# Substitutions in a minibinder directed at a YjbQ family protein

The target was a YjbQ family protein from Chloroflexota: MQISSAPAVAVQLRRLMLETREPIQFLDITDEVLDLVRDVGLRQGVVTIFSRHTTAAVCIQEDEPLLLEDLREFLQRSAPAHAHYRHNDFRVRTVHMHDDESPNGHAHCLQLMLGTSENVPVEHGELLLGTWQRIFVVELDGPRPAREVIIQAVGSAD

The starting binder was a 65-residue miniprotein: PSPDEVDVILIYPADDDDGEGAVDDNGRRPRRVRAPANFDPDDESDPSPDYRLLRRFLRYARRYQ

Computed backbone of the complex, before any changes:
């Protein structure tokens, strides 16, 4: 139900469902966010990008292939997949266990460091990204058949 | 159309053998599905191919959140 009181605020949400194919993968979703802004006609406001997973993150970084290799290696050094994590001790852990869970303690640690969400301001109908900034969903525990990421625009529109 | 519907964008890599659907500049195959905001992936009453695909993605994603 839409409230018709003035002034009007546009609110538009889209769900991105992404397949991932690598253990750590940067998925550029900037164009999907730009599409949302354009389709809403958003002039002033914000777009929120929110991962619904504790093992997949959202970050803003440069889409330069050698840098992305450096970033992948940095993440792997920071929380190595083969290190000891209590979350992976399936003989001891009883909370939120799934029958087919793989060891993913590293991915939780990385997600904590990178973060769950980003917010990008919109002014004059444009996302206020710097020239080199792209919006990434970061898979930290791939491959995965599906990841859910929310993008939501809020603000004034045409 | 219901005002409580949302767009779901399904994004997956193009496969060599797929042969169908558009592939974007990043080698991915985006597909837009319009569905109720409260779409229940366990409700199989609507047989549409778009809903079948959406149910598959949602079941997996929400099992491992």
């Amino acid at each position: 139900m839409q409230i018709s009181s003035a002034p009007a605020v546009a609110v538009q949400l889209r769900r991105l469902m992404l397949e991932t194919r690598e253990p750590i993968q940067f998925l550029d979703i900037t164009d999907e966010v730009l599409d949302l802004v354009r389709d809403v006609g958003l002039r002033q406001g914000v777009v929120t990008i929110f991962s619904r997973h504790t093992t997949a993150a959202v970050c803003i970084q440069e889409d330069e292939p050698l840098l992305l290799e450096d970033l992948r290696e940095f993440l792997q050094r920071s929380a190595p997949a083969h290190a000891h994590y209590r979350h992976n001790d399936f003989r001891v852990r009883t909370v939120h266990m799934h029958d087919d869970e793989s060891p993913n303690g590293h991915a939780h640690c990385l997600q904590l460091m990178l973060g769950t969400s980003e917010n990008v301001p919109v002014e004059h109908g444009e996302l206020l990204l710097g020239t080199w900034q792209r919006i990434f969903v970061v898979e930290l525990d791939g491959p995965r058949p599906a990841r859910e990421v929310i993008i939501q625009a809020v603000g004034s529109a045409d | 159309p219901s005002p409580d519907e949302v767009d779901v964008i399904l994004i997956y890599p193009a496969d060599d053998d797929d042969g169908e659907g558009a592939v974007d500049d990043n080698g991915r195959r985006p597909r837009r599905v319009r569905a109720p905001a409260n779409f229940d992936p366990d409700d199989e009453s609507d047989p549409s191919p778009d809903y079948r695909l959406l149910r598959r993605f949602l079941r997996y994603a929400r099992r491992y959140q």

The site centred on a target strand running from Q12 to E19, which paired with the binder's first strand through backbone hydrogen bonds. On one side, the binder's second strand faced target D28 and D39; on the other, its helix lay across target M17 and the loop from R144 to A146. Nothing was tested at the bench, and all structures and effects on binding are model predictions. Each design was built from, and compared with, the best one so far, termed the incumbent.

## 1. Y60W

In the binder's helix, Y60 rested against target R144, P145 and A146. If Y60W were made, binding would probably be compromised, and the starting design remained the incumbent. The variant could not be placed reliably on the target, so a poor fit of the larger ring against this loop is only a conjecture.

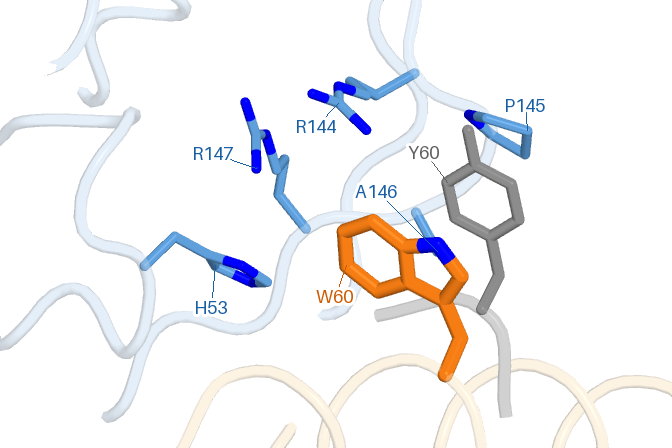
Y60W overlaid on the earlier pose, with the old side chain in gray, the new in orange, and target residues including R144, P145 and A146 in blue. These views use one predicted model apiece and draw its polar contacts as dashes; the text goes by what most predictions agree on, which may be fewer bonds.

## 2. D15T and R63V

Binder D15, in a loop, formed a salt bridge with target R21, and the helical R63 formed another with target D100. Together, D15T and R63V made for a worse predicted binder and were set aside. No dependable bound structure emerged. Both substitutions removed a complementary charge, but their effects could not be separated.

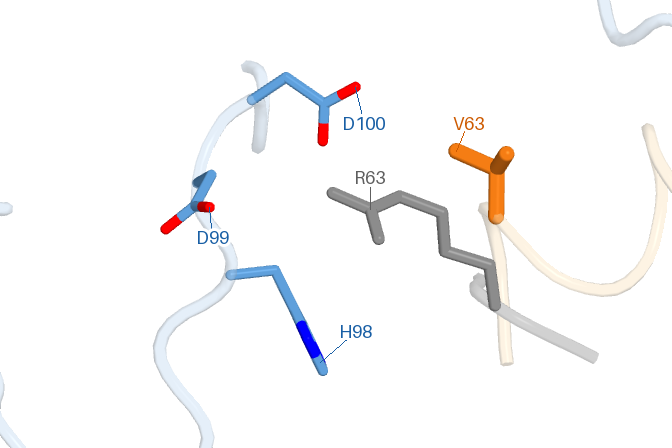
R63V beside target H98, D99 and D100.

## 3. I9V and R28F

Binder I9 paired with the backbone of target R15 and M17 and touched L16, while R28, on the second strand, hydrogen-bonded to the backbone of target D28. The variant carrying I9V and R28F was predicted to bind about as tightly as the incumbent and was not retained. V9 added contact with target R14, and F28 met target L27. Packing lost at binder Y12 and A61 may have offset these gains.

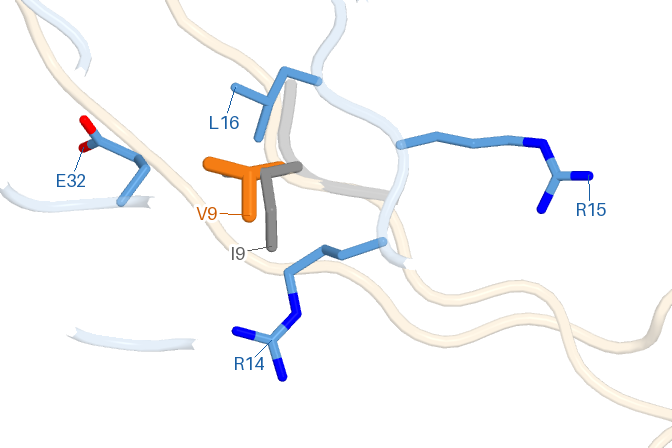
I9V beside target R14, R15, L16 and E32.

## 4. I9V and Y60A

Here I9V, at the strand position over target L16, was combined with Y60A, which removed the ring lying on target R144 to A146. When both were introduced, predicted binding improved, and this design became the incumbent.

V9 kept the strand pairing and touched target R14 and L16, while A60 touched only target P145. Binder R56 gained a salt bridge with target E19, and binder R62 no longer sat near target R15, although A61 lost its earlier packing. A smaller residue at position 60 may have let the helix settle with better charge pairing, but neither substitution was tested alone.

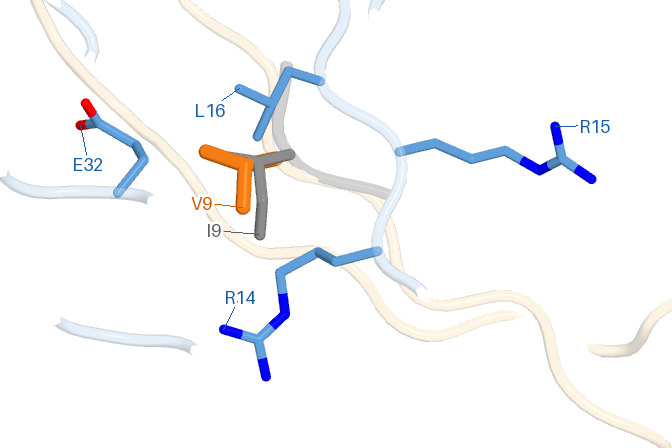
I9V with target R14, R15, L16 and E32.

## 5. D16E and F57I

The binder's loop residue D16 bridged to target R21 while lying near the like-charged E19; the helical F57 covered target M17, L18, E19 and A146. Making D16E and F57I would probably compromise binding, and neither was kept. The binder shifted, E16 found no lasting partner, and I57 reached only target M17. Loss of the broad aromatic contact was a plausible cause, though this pair alone could not establish it.

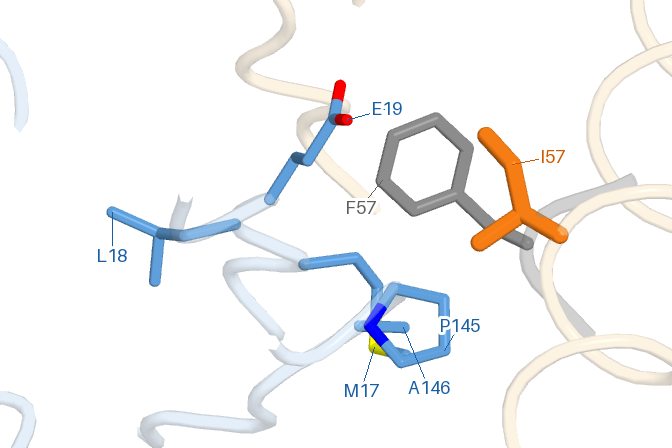
F57I among target M17, L18, E19 and A146.

## 6. V8W and P13Q

On the binder's first strand, V8 lay against target R15 and M17, and P13 against target E19 and R21. V8W with P13Q made for a far worse binder in the prediction, and the incumbent stood. With no trustworthy pose, there were no contacts to explain the result. Tryptophan may have crowded the paired strands, or losing proline may have loosened the backbone.

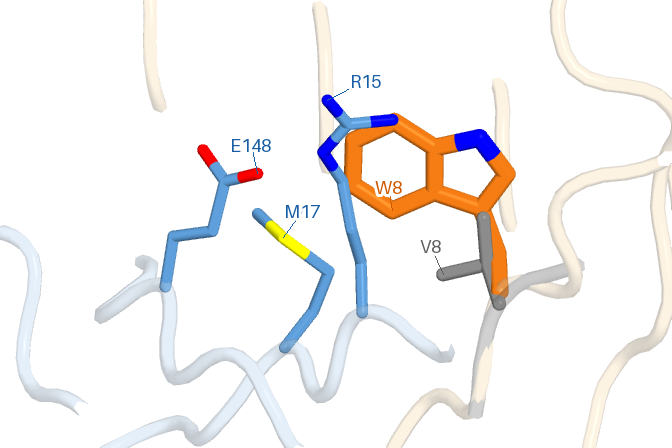
V8W beside target R15, M17 and E148.

## 7. R32Y

On the binder's second strand, R32 formed a salt bridge with target D39 but also approached the positive target R14. Taken alone, R32Y was expected to leave binding about as tight as before, and it was not adopted. The tyrosine lay against target R14 and D35 and hydrogen-bonded to the latter. New contacts and relief from repulsion apparently balanced the lost bridge.

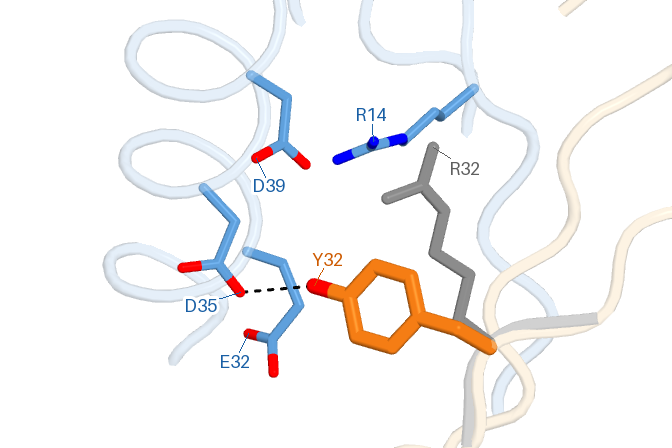
R32Y near target R14, E32, D35 and D39.

## 8. F57I

This design isolated F57I, replacing the binder ring that spanned target M17, L18, E19 and A146. When it was introduced into the incumbent, modelled binding weakened, so F57 stayed. Isoleucine only grazed target M17 and A146, and the bridge from binder R56 to target E19 disappeared. Hydrophobicity alone seemed insufficient: a shorter, branched side chain probably could not fill the space between the target's strand and loop.

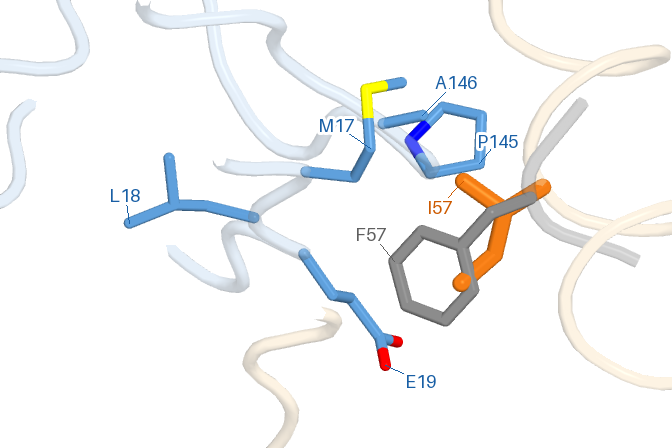
F57I with target M17, L18, E19, P145 and A146.

## 9. R28Y

Binder R28 met the target through a hydrogen bond to the backbone of target D28. If R28Y were made, binding would probably be improved, and the substitution was carried forward.

Y28 rested on target L27 and hydrogen-bonded to target Q25 and the backbone of E19, while binder I11 gained contact with target L16. Phenylalanine had also reached L27 in design 3, without a net gain. This suggested a role for the tyrosine hydroxyl, although the two designs differed elsewhere too.

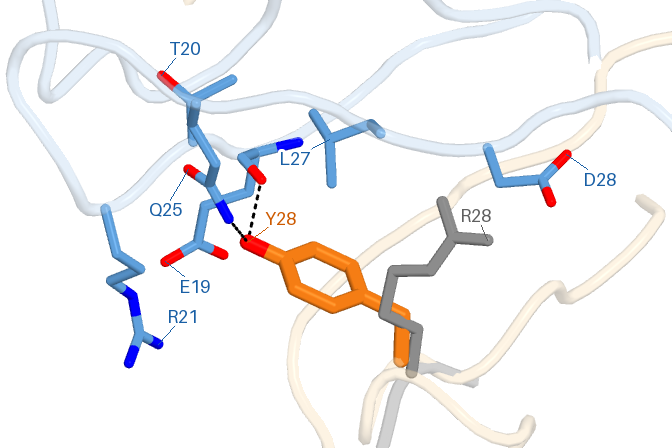
R28Y among target E19, Q25, L27 and D28.

## 10. D7L

Early in the binder's first strand, D7 lay along target R14, formed a salt bridge with it, and paired with the backbone of target R15. D7L made for a worse computed binder and was dropped. Leucine preserved both the packing and the backbone bond, which pointed to the missing charge pair as the likely cost.

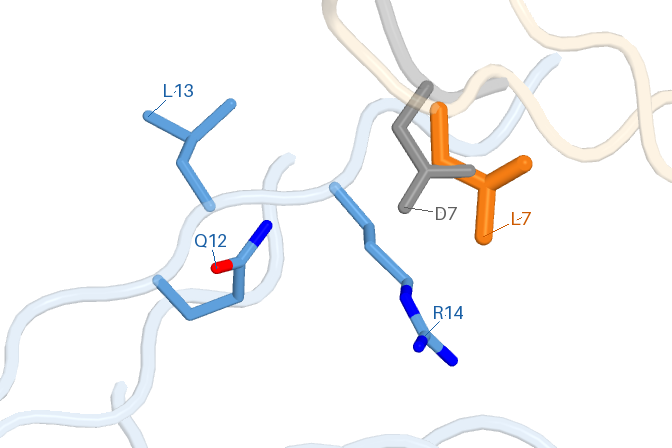
D7L beside target Q12, L13 and R14.

## 11. D7S

D7S put a small polar residue in place of the same aspartate, the partner of target R14. On its own, this variant was predicted to bind far less tightly than the incumbent, which was retained. Serine merely brushed target R15, and binder I11 lost contact with target E32. Where leucine had given up the charge, serine also gave up the packing and backbone bond, plausibly explaining the larger penalty.

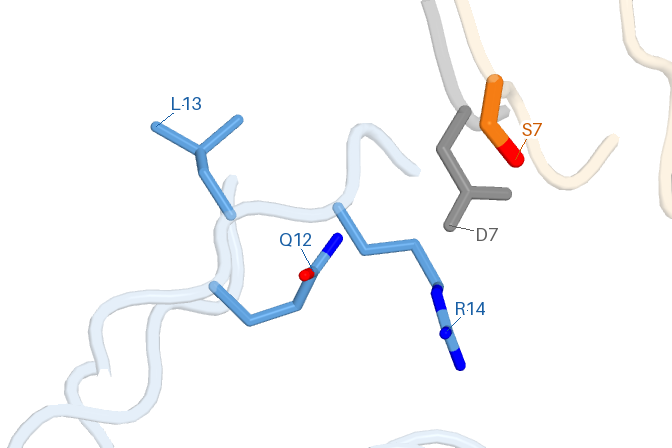
D7S beside target Q12, L13 and R14.

## 12. P30R

P30, on the binder's second strand, made only glancing contact with target E32. When P30R was introduced, predicted binding improved, giving a new incumbent. The arginine lay against target E32, formed a salt bridge with it, and hydrogen-bonded to the backbone of target D28, the former partner of binder R28. A long, positive side chain appeared to suit an acidic patch that proline had left largely unused.

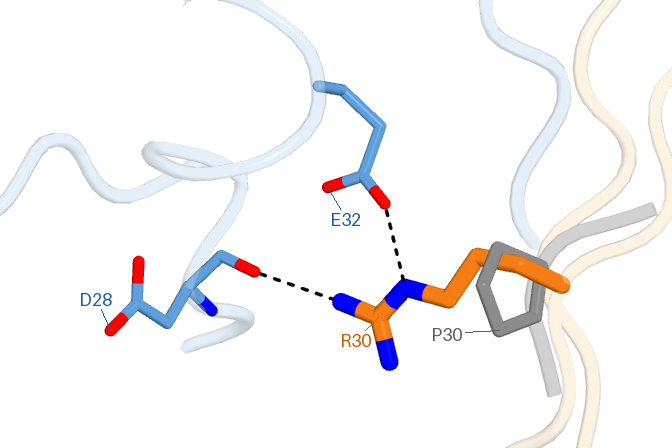
P30R with target D28 and E32.

## 13. P13Y and R32Y

Binder P13 touched target E19 and R21, and binder R32 sat near target R14 and D39. Were P13Y and R32Y made together, binding would probably be unaffected, and neither was taken up. Y13 kept contact with target R21 and hydrogen-bonded through its backbone to E19, while Y32 again engaged target R14 and D35. Losses elsewhere, including the bridge from binder D15 to target R21, may have cancelled any benefit.

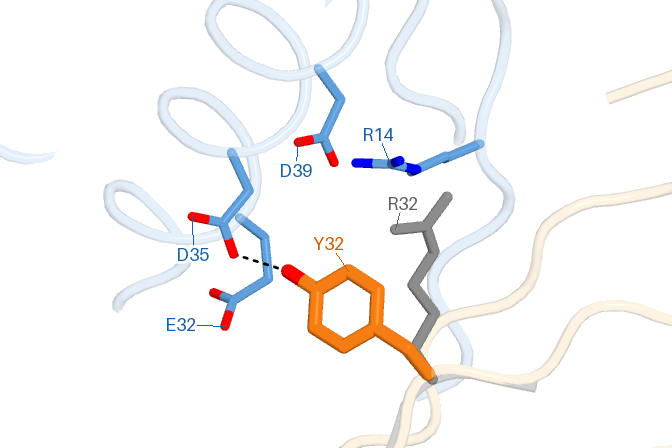
R32Y with target R14, E32, D35 and D39.

## 14. Y64E

At the end of the binder's helix, Y64 leaned on target P145. Y64E made for an essentially unchanged binder in the model, so the incumbent was kept. Glutamate maintained that contact and added a salt bridge with target R144. Such a peripheral charge pair may gain little over interactions with water.

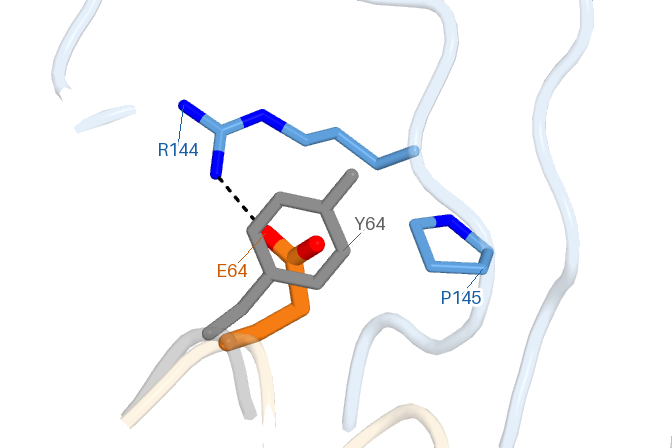
Y64E beside target R144 and P145.

## 15. F57E and A61E

In the binder's helix, F57 covered target M17 to E19 and A146, and A61 touched target E148. The variant with F57E and A61E was expected to bind far less tightly than the incumbent and was discarded. E57 lay near target E19, and E61, though touching target M17 and A146, lay near E148. Binder R56 lost its salt bridge, and L58 its contact with target M17. Charge repulsion probably compounded the loss of aromatic packing.

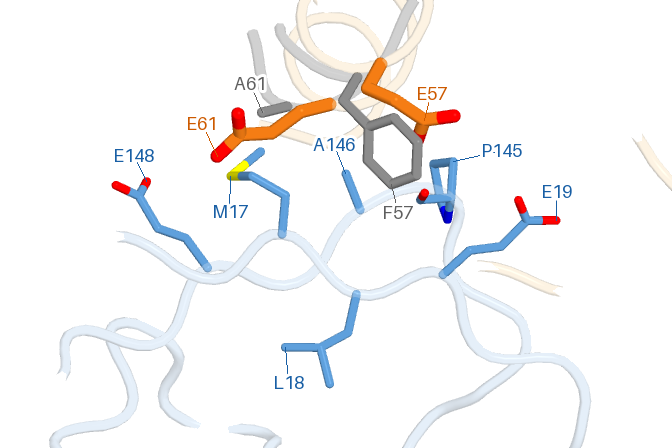
F57E and A61E among target M17, E19, A146 and E148.

## 16. Q65D

The binder's C-terminal Q65 scarcely reached target H53. When Q65D was introduced, computed binding was left essentially unchanged, and the substitution was not kept. Aspartate made no persistent contact, consistent with a terminus that contributed little. Elsewhere, binder D16 gained both an attraction to target R21 and a repulsion from target E19.

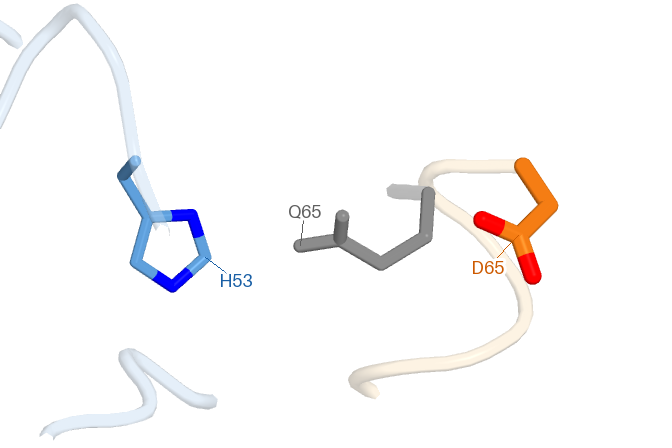
Q65D with target H53.

## 17. P13D and R32E

Binder P13 rested on target E19 and R21, while binder R32 bridged to target D39 near R14. If P13D and R32E were made, binding would probably suffer, so the incumbent held. D13 made a backbone hydrogen bond to target E19 and a salt bridge with R21, but binder D15 lost its own bridge to that arginine. Binder E32 hardly touched target R14. Exchanging one bridge while losing another may explain the decline, which could not be assigned to either substitution.

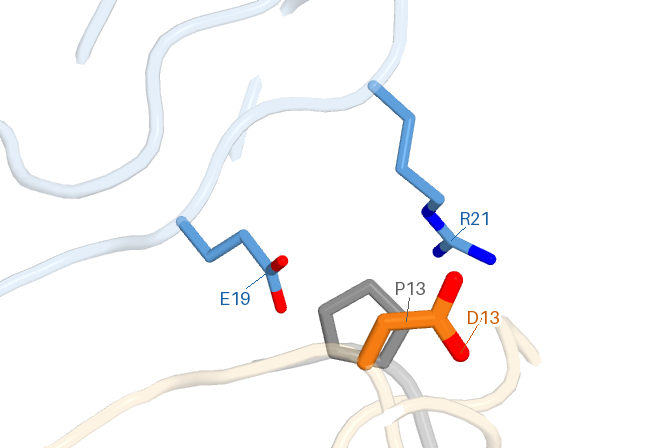
P13D beside target E19 and R21.

## 18. V9E

In the middle of the binder's paired strand, V9 contacted target R14 and L16. V9E made for a worse predicted binder and was rejected. The backbone bonds and contact with target L16 survived, but the glutamate lay against target E32, where like charges probably repelled.

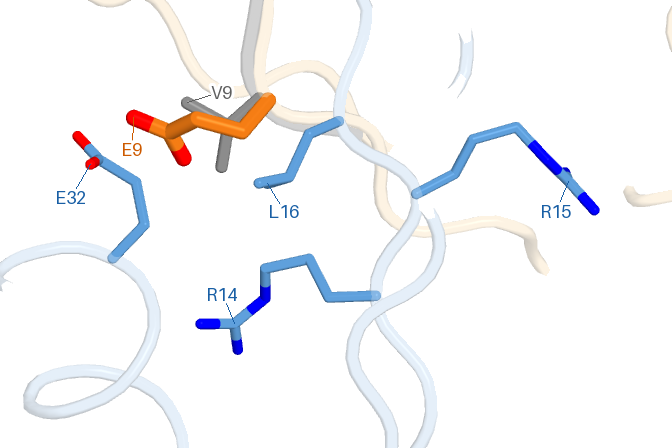
V9E among target R14, R15, L16 and E32.

## The resulting design and the target's preferences

The best design overall was design 12, which carried I9V, R28Y, P30R and Y60A and was predicted to bind far better than the start, with a confidently modelled interface.

Its sequence was: PSPDEVDVVLIYPADDDDGEGAVDDNGYRRRRVRAPANFDPDDESDPSPDYRLLRRFLRAARRYQ

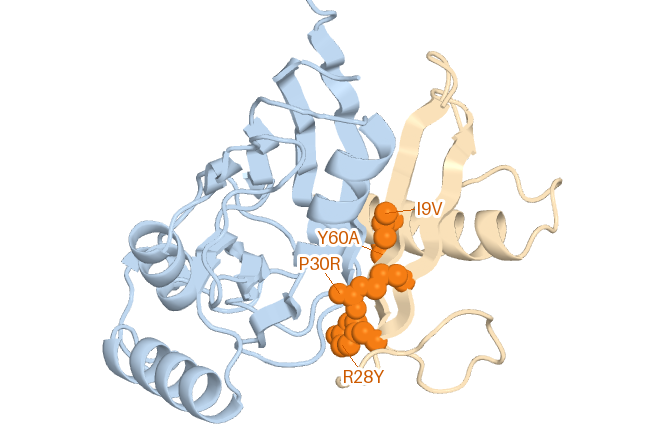
The final complex, with the target in pale blue, the binder in pale orange, and side chains that differ from the start as orange spheres.

The predictions favored a binder whose residues 7 to 11 paired with the target strand. Along that stretch they preferred aspartate at position 7, opposite target R14, and a compact hydrophobic residue at position 9, over target L16. On the second strand they favored tyrosine at 28, combining packing on target L27 with hydrogen bonds, and arginine at 30, against target E32. In the helix they favored phenylalanine at 57, over target M17 to E19, and, less certainly, a small residue at 60. Positions 32, 64 and 65 each tolerated a substitution without benefit.

The predictions disfavored removing the charge at binder position 7, removing the ring at 57, enlarging the ring at 60, and placing an acid at 9. Paired substitutions gave more tentative warnings against bulk at 8, against losing the charges at 15 and 63, and against acidic helix residues facing target E19 and E148.